This site on an ABM domain-containing protein from Gammaproteobacteria posed a mixed chemical problem. Hydrophobic side chains lay among acidic and basic ones, across helices, strands and loops, so a nanobody had to cover nonpolar surface without leaving polar groups unpaired. Every structure and binding change described here was predicted by computation, not observed.

Target sequence: MIIVKGSFPIKEDEQPDALALVQALASASRGERGCLAYEVYLQADAPRVIMVWQQWSNLDALEIHFGSEHVGAFLDAIPDMIDGDVTSARFDVSSMDGDPIVEEVGEIVPMVLADNIILH

Starting nanobody: QVQLQESGGGLVQAGGSLTLSCAVSGLDLSKYILGWFRQAPGKEREFVAAIISRSGLAYYTDSVKGRFTISRDNAKNTVFLQMNSLKPEDTAVYYCAALPRSKIFYATEEEAYDYWGQGTQVTVSS

Folding the sequences together gives this model.
């Protein structure tokens, strides 16, 4: 099982529209084979930061997701709304017996969504 | 049949500028990440920059950040690397490469790229 966490800092005046885009992405993604969860959160102390929490059954399902048209449509619309660094993290999870067991901290892959975006 | 063709290399003095171009045929760029890699003499090929063609969002290795700008023109199926404030250390063969967007977590890893150009020489004199 793979968990992906993404964080999108949004321009203050774009936050409602960006939230609607992320919710549409989440709705489409929940219909994909191998999507176990796709949840949208606002950061409590900084609600302009939209967080997505994703669970995928395997790497192939996650790769199909990133290649999909609904991710492409999201990538068309979101760049003009971003204000700050977009971050993403991937965790490989080997067990789900009650509490998640993470064998290692997931690899932080550099991913840049604008000139000033940095991934850990 | 997929082809990537770099152009725009040459000789330039330190502090100068060059723009590299990569003409792409046989791919739908909207499904790809386009990257630039470089190989200096006697060194391994290293990641320079990448762009998600559909969004225009970009990533840079630390040594070029603020000096290089990657861009694309999807109507022309072309990717560019604007190189400013060039240093002798930037001397290398520069390669254009293409990676399916599905593999975005591997965008800095040359082994993940499916398609490569033949390279263009950039030489920065002191």
């Amino acid at each position: 099982m793979i968990i992906v966490k993404g964080s999108f800092p949004i321009k203050e005046d774009e936050q409602p529209d960006a939230l609607a885009l992320v919710q549409a992405l989440a709705s489409a993604s929940r219909g994909e084979r191998g999507c176990l969860a796709y949840e949208v959160y606002l950061q409590a102390d900084a609600p302009r930061v939209i967080m997505v929490w994703q669970q995928w059954s395997n790497l192939d399902a996650l790769e199909i997701h990133f290649g999909s048209e609904h991710v492409g449509a999201f990538l068309d619309a979101i760049p003009d709304m971003i204000d700050g660094d977009v971050t993403s993290a991937r965790f490989d999870v080997s067990s789900m017996d009650g509490d998640p067991i993470v064998e290692e901290v997931g690899e932080i892959v550099p991913m840049v969504l604008a000139d000033n975006i940095i991934l850990h | 049949q997929v082809q990537l063709q770099e152009s725009g290399g040459g000789l330039v003095q330190a502090g100068g500028s060059l723009t590299l171009s990569c003409a792409v045929s046989g791919l739908d760029l909207s499904k790809y990440i386009l990257g630039w890699f470089r190989q200096a003499p006697g060194k391994e090929r290293e990641f320079v920059a990448a762009i998600i063609s559909r969004s225009g969002l970009a990533y840079y290795t630390d040594s070029v950040k603020g000096r290089f700008t990657i861009s694309r023109d999807n109507a022309k199926n072309t990717v560019f690397l604007q190189m400013n404030s060039l240093k002798p250390e930037d001397t290398a063969v520069y390669y254009c490469a293409a990676l399916p967007r599905s593999k975005i977590f591997y965008a800095t890893e040359e082994e993940a790229y499916d398609y490569w150009g033949q390279g263009t020489q950039v030489t920065v004199s002191s």

Residues are numbered sequentially along each chain, not by an antibody scheme. All mutations were in the binder, and the starting design was the first running best.

## Mutant 1: p.Ile52Val

Ile52, in CDR2, grazed the target's Leu75. When p.Ile52Val was modeled, the complex was greatly destabilized, with no reliable pose. So light a contact hardly explained this; the lost methyl group may have supported the loop.

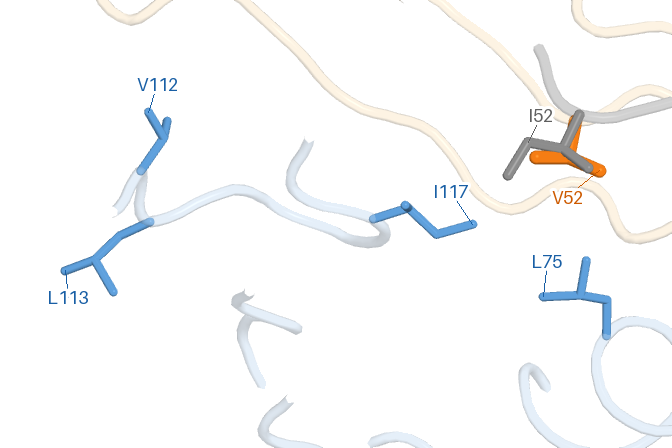
Close-up of p.Ile52Val near target Leu75, Val112, Leu113 and Ile117, with the old side chain gray, the new one orange and target residues blue. In every panel, a dashed line is a polar contact in that particular model; the text counts only contacts that most of the models share.

## Mutant 2: p.Arg101Phe

Arg101, in CDR3, hydrogen-bonded to the target backbone at Phe66, Gly67 and Ser68 and rested against Leu75. In the p.Arg101Phe variant, predicted binding was far weaker than in the running best, and no credible complex emerged. A phenyl ring cannot donate those hydrogen bonds, which probably mattered.

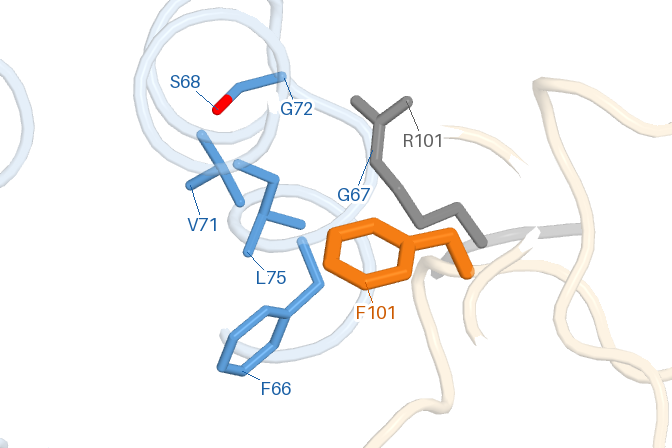
p.Arg101Phe beside target Phe66, Gly67, Ser68 and Leu75.

## Mutant 3: p.Ser55Tyr and p.Leu57Ile

In CDR2, Ser55 lay against the target's Leu75, and Leu57 against its Pro79 and Leu113. The predicted binding verdict for the pair was much worse, with no dependable placement. Tyrosine's bulk or isoleucine's branching might have disrupted the fit, but their effects could not be separated.

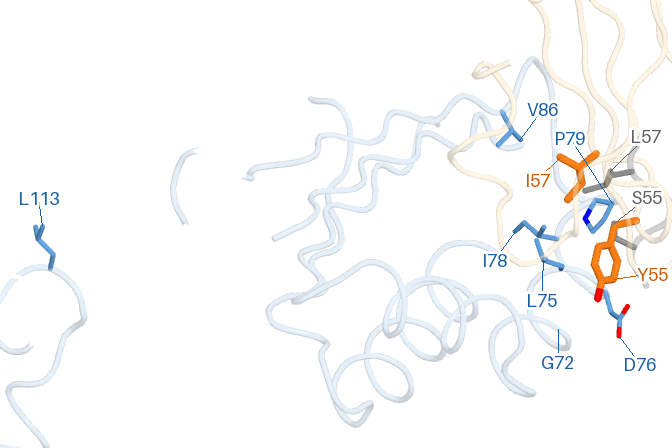
p.Ser55Tyr and p.Leu57Ile near target Leu75, Pro79 and Leu113.

## Mutant 4: p.Ala58Thr

Ala58, in CDR2, brushed the target from Val112 to Asp115. When p.Ala58Thr was modeled, stability was essentially unaffected. The pose shifted and Thr58 made no lasting contact, suggesting a peripheral position. The mutation was not kept.

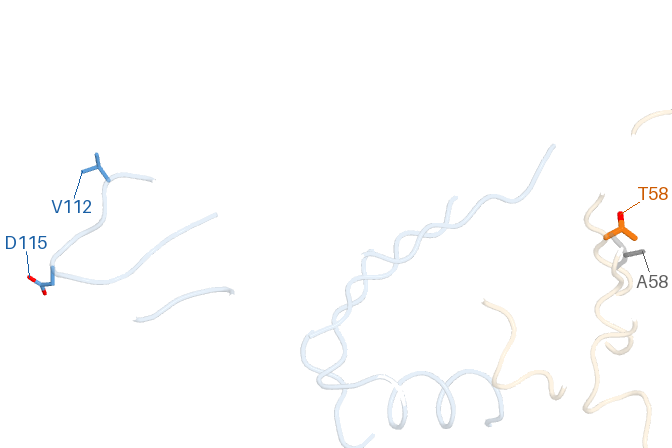
p.Ala58Thr near target Val112 and Asp115.

## Mutant 5: p.Ala107Met

Ala107, in CDR3, had no consistent contact with the target. In the p.Ala107Met variant, predicted binding was stronger, and this became the running best. The pose shifted, but Met107 found no regular partner either, so contacts did not explain the gain.

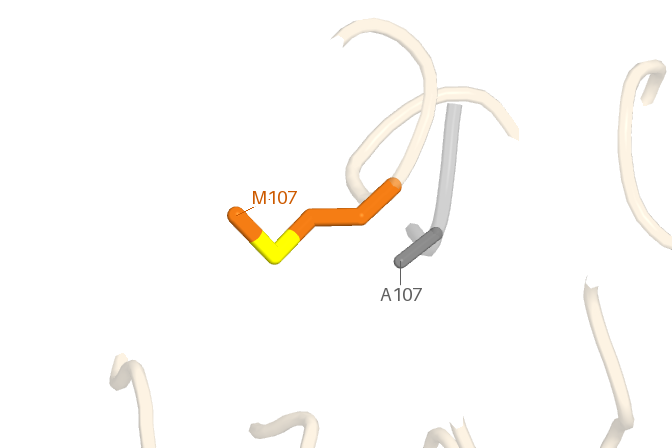
p.Ala107Met, with no target residue close enough to draw.

## Mutant 6: p.Ala112Asp

The binder's Ala112, in CDR3, also made no persistent target contact. Predicted binding worsened sharply with p.Ala112Asp, and the pose became uncertain. No lost contact accounted for this. Another negative charge just after the binder's Glu109 to Glu111 may have disturbed the loop.

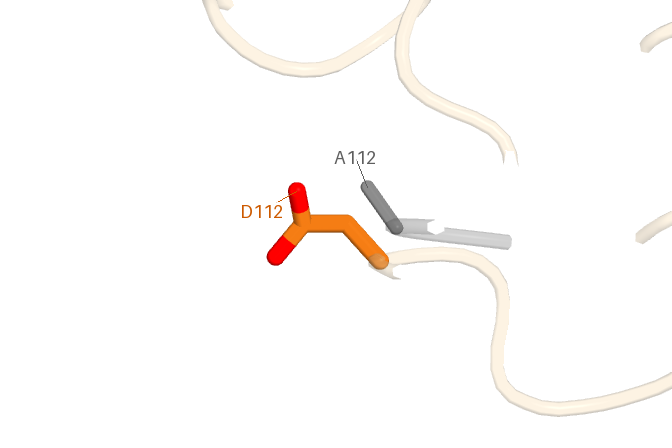
p.Ala112Asp, with no target residue close enough to draw.

## Mutant 7: p.Arg101Tyr

Arg101 still bonded to the target backbone from Phe66 to Ser68 and touched Leu75. When p.Arg101Tyr was modeled, the complex was severely destabilized and had no trustworthy pose. A hydroxyl on a rigid ring apparently could not replace arginine's flexible reach and spread of hydrogen-bond donors.

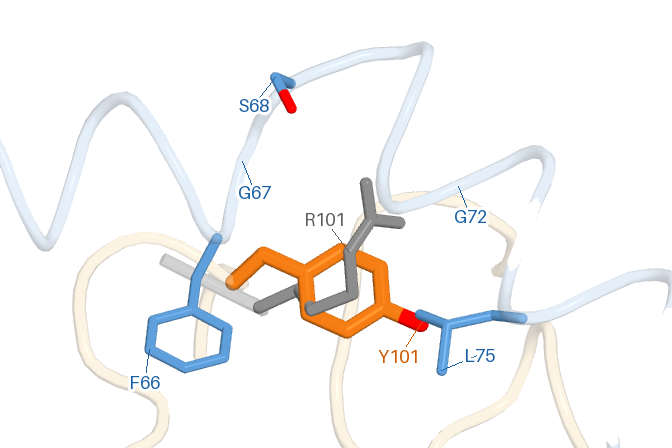
p.Arg101Tyr laid onto the earlier design's pose, beside target Phe66, Gly67, Ser68 and Leu75.

## Mutant 8: p.Leu57Asp and p.Arg101Asn

Leu57 now sat against the target's Val86, while Arg101 retained its backbone bonds and Leu75 contact. In the double variant, predicted binding was far weaker, with no convincing pose. Aspartate brought charge to a hydrophobic contact, and asparagine was probably too short to substitute for arginine. Either could have been responsible.

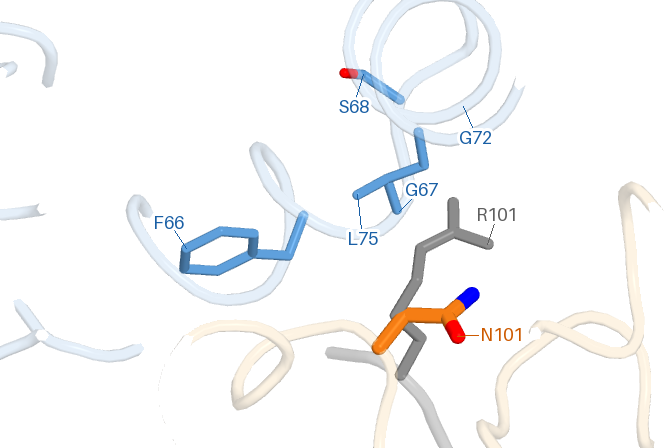
p.Arg101Asn beside target Phe66, Gly67, Ser68 and Leu75.

## Mutant 9: p.Ser55Gly

Ser55 leaned on the target's Leu75. The predicted verdict for p.Ser55Gly was improved binding, and it joined Met107 in the running best.

The pose shifted, leaving Gly55 just skimming the target's Asp76 and Pro79. The binder's Ser53 now lay against Leu75 and hydrogen-bonded to its backbone. The binder's Arg54 gained a backbone hydrogen bond to Asp76, but lost its salt bridge with Glu69 and its hydrogen bond and packing with Gly72. Glycine's small size and flexibility plausibly let CDR2 settle more favorably against the helix.

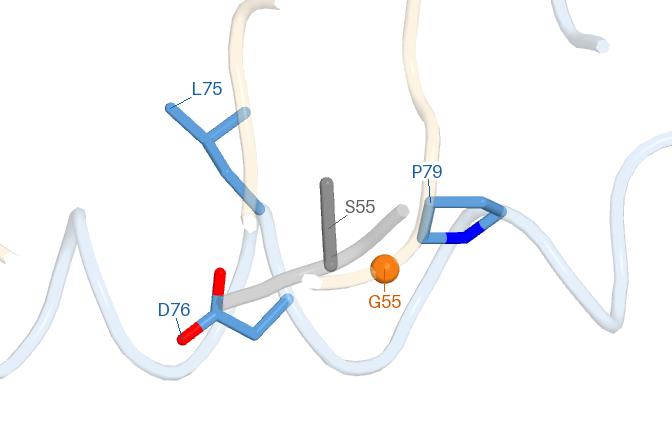
p.Ser55Gly near target Leu75, Asp76 and Pro79.

## Mutant 10: p.Ile104Val

Ile104, in CDR3, nestled against the target's Phe66. When p.Ile104Val was modeled, the complex was destabilized. Valine still reached Phe66, but with one carbon fewer it probably covered the ring less well.

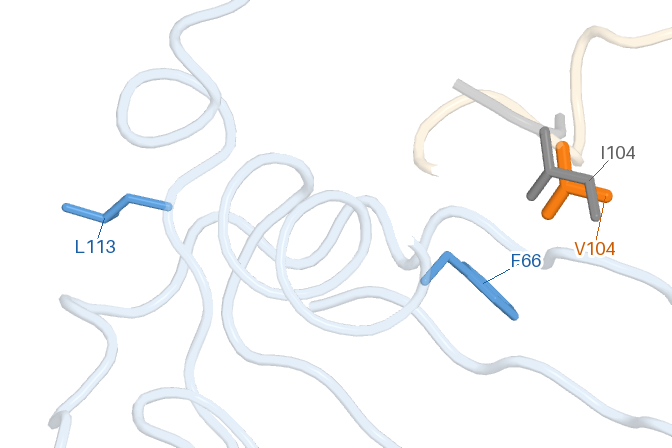
p.Ile104Val near target Phe66 and Leu113.

## Mutant 11: p.Gly56His and p.Arg101Leu

Gly56, in CDR2, had no regular target partner, while Arg101 bonded to the target backbone from Phe66 to Ser68. In this variant, predicted binding was much weaker, and no pose could be trusted. Leucine's lack of side-chain donors fitted the earlier losses at this position, although histidine could also have strained CDR2.

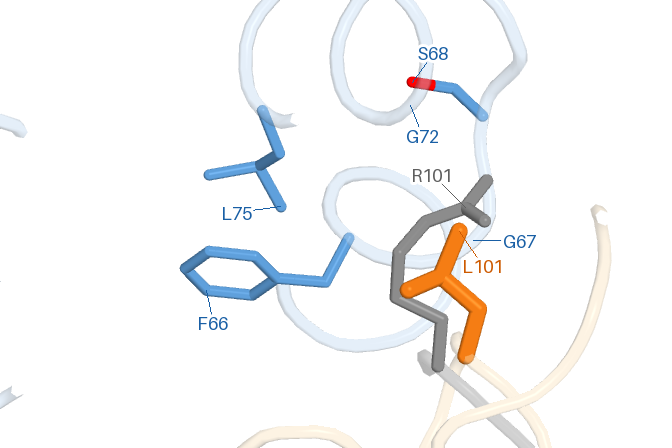
p.Arg101Leu laid onto the earlier design's pose, beside target Phe66, Gly67 and Ser68.

## Mutant 12: p.Thr108Val

Thr108, in CDR3, made no sustained target contact. Predicted binding held steady with p.Thr108Val, which was not kept. Valine made none either, and the threonine hydroxyl seemed dispensable.

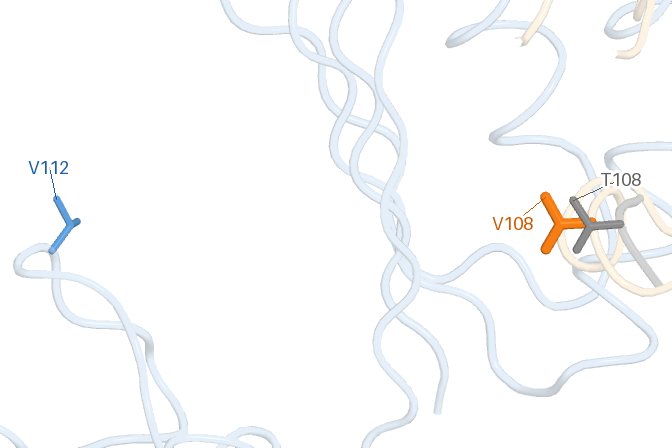
p.Thr108Val near target Val112.

## Mutant 13: p.Ser102Glu

Ser102, in CDR3, rested against the target's Glu63. When p.Ser102Glu was modeled, the complex was destabilized. Glu102 touched both Glu63 and Gly67, and the binder's Leu57 regained contact with Pro79. The cost of bringing carboxylates together may have outweighed that extra packing.

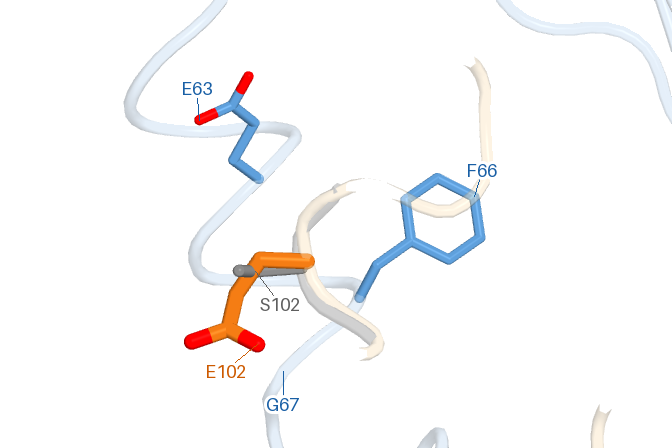
p.Ser102Glu beside target Glu63, Phe66 and Gly67.

## Mutant 14: p.Thr108Pro

Thr108 remained without a consistent target partner. In the p.Thr108Pro variant, predicted binding was about as strong as in the running best, which stayed unchanged. Proline also made no lasting contact, and the loop apparently tolerated its constrained backbone.

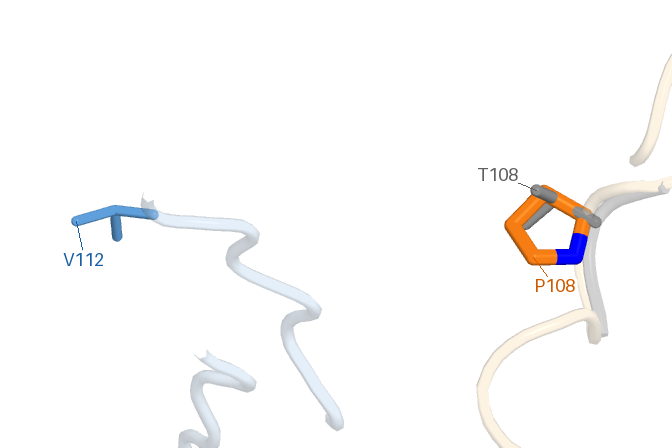
p.Thr108Pro near target Val112.

## Mutant 15: p.Ser53Gly and p.Tyr106Glu

Ser53 touched the target's Leu75 and bonded to its backbone. Tyr106, in CDR3, only grazed the target's Leu59, Glu63 and Arg90. The predicted verdict for the pair was improved binding, and both were carried forward.

In a shifted pose, Glu106 formed a salt bridge with Arg90, despite lying near the like-charged Glu63. Gly53 merely brushed Asp76, while the binder's Leu57 and Arg101 recovered contact with Pro79 and Leu75, respectively. The salt bridge, a more flexible CDR2, or both could have supplied the gain.

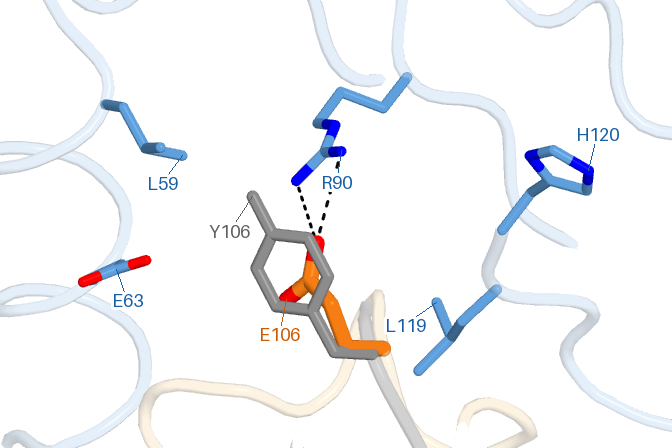
p.Tyr106Glu near target Leu59, Glu63 and Arg90.

## Mutant 16: p.Ile104Val

In the new running best, Ile104 still lay against the target's Phe66. When p.Ile104Val was modeled here, the complex was again destabilized. Valine kept the Phe66 contact, but the binder's Leu57 lost Pro79. The repeated loss suggested that isoleucine filled this space better.

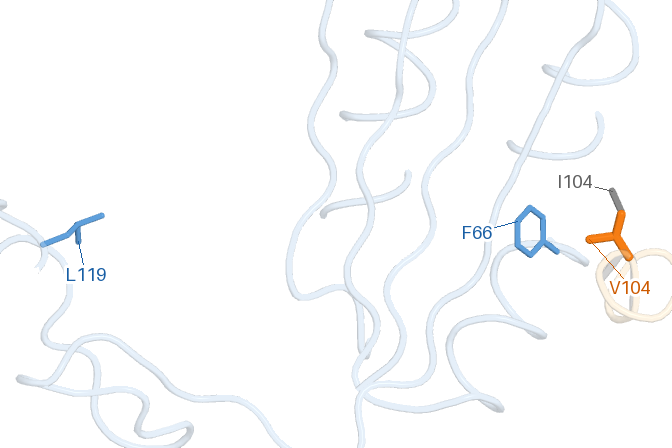
p.Ile104Val near target Phe66 and Leu119.

## What the target wanted

Mutant 15 was the overall best, carrying p.Ser53Gly, p.Ser55Gly, p.Tyr106Glu and p.Ala107Met. Its predicted binding was far better than the starting design's, and its interface was modeled with confidence.

Final nanobody: QVQLQESGGGLVQAGGSLTLSCAVSGLDLSKYILGWFRQAPGKEREFVAAIIGRGGLAYYTDSVKGRFTISRDNAKNTVFLQMNSLKPEDTAVYYCAALPRSKIFEMTEEEAYDYWGQGTQVTVSS

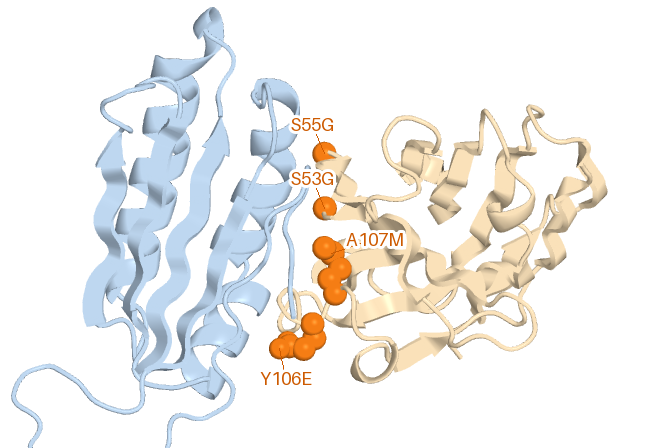
The final complex, with the target pale blue, the binder pale orange and side chains that differ from the start as orange spheres.

The predictions favored a CDR3 with arginine at 101, hydrogen-bonding to the target backbone at Phe66 and Ser68 and resting on Leu75. They preferred isoleucine to valine at 104, against Phe66, and small, neutral serine to glutamate at 102, beside Glu63. The binder's Lys103 paired with Glu63, and its Phe105 covered Val4, Phe66, Ser88, Ala89 and Arg90, though neither was varied. Glutamate at 106 complemented Arg90, and methionine at 107 helped for reasons unclear.

In CDR2, the predictions favored isoleucine at 52 and glycine at 55, with the binder's Arg54 against Asp76 and its hydrophobic Leu57 against Pro79. Glycine at 53, like glutamate at 106, was supported only as part of their pair. Binder positions 58 and 108 tolerated the changes tried. The predictions argued against replacing Arg101, shortening Ile52 or Ile104, and placing acidic residues at binder positions 102 or 112.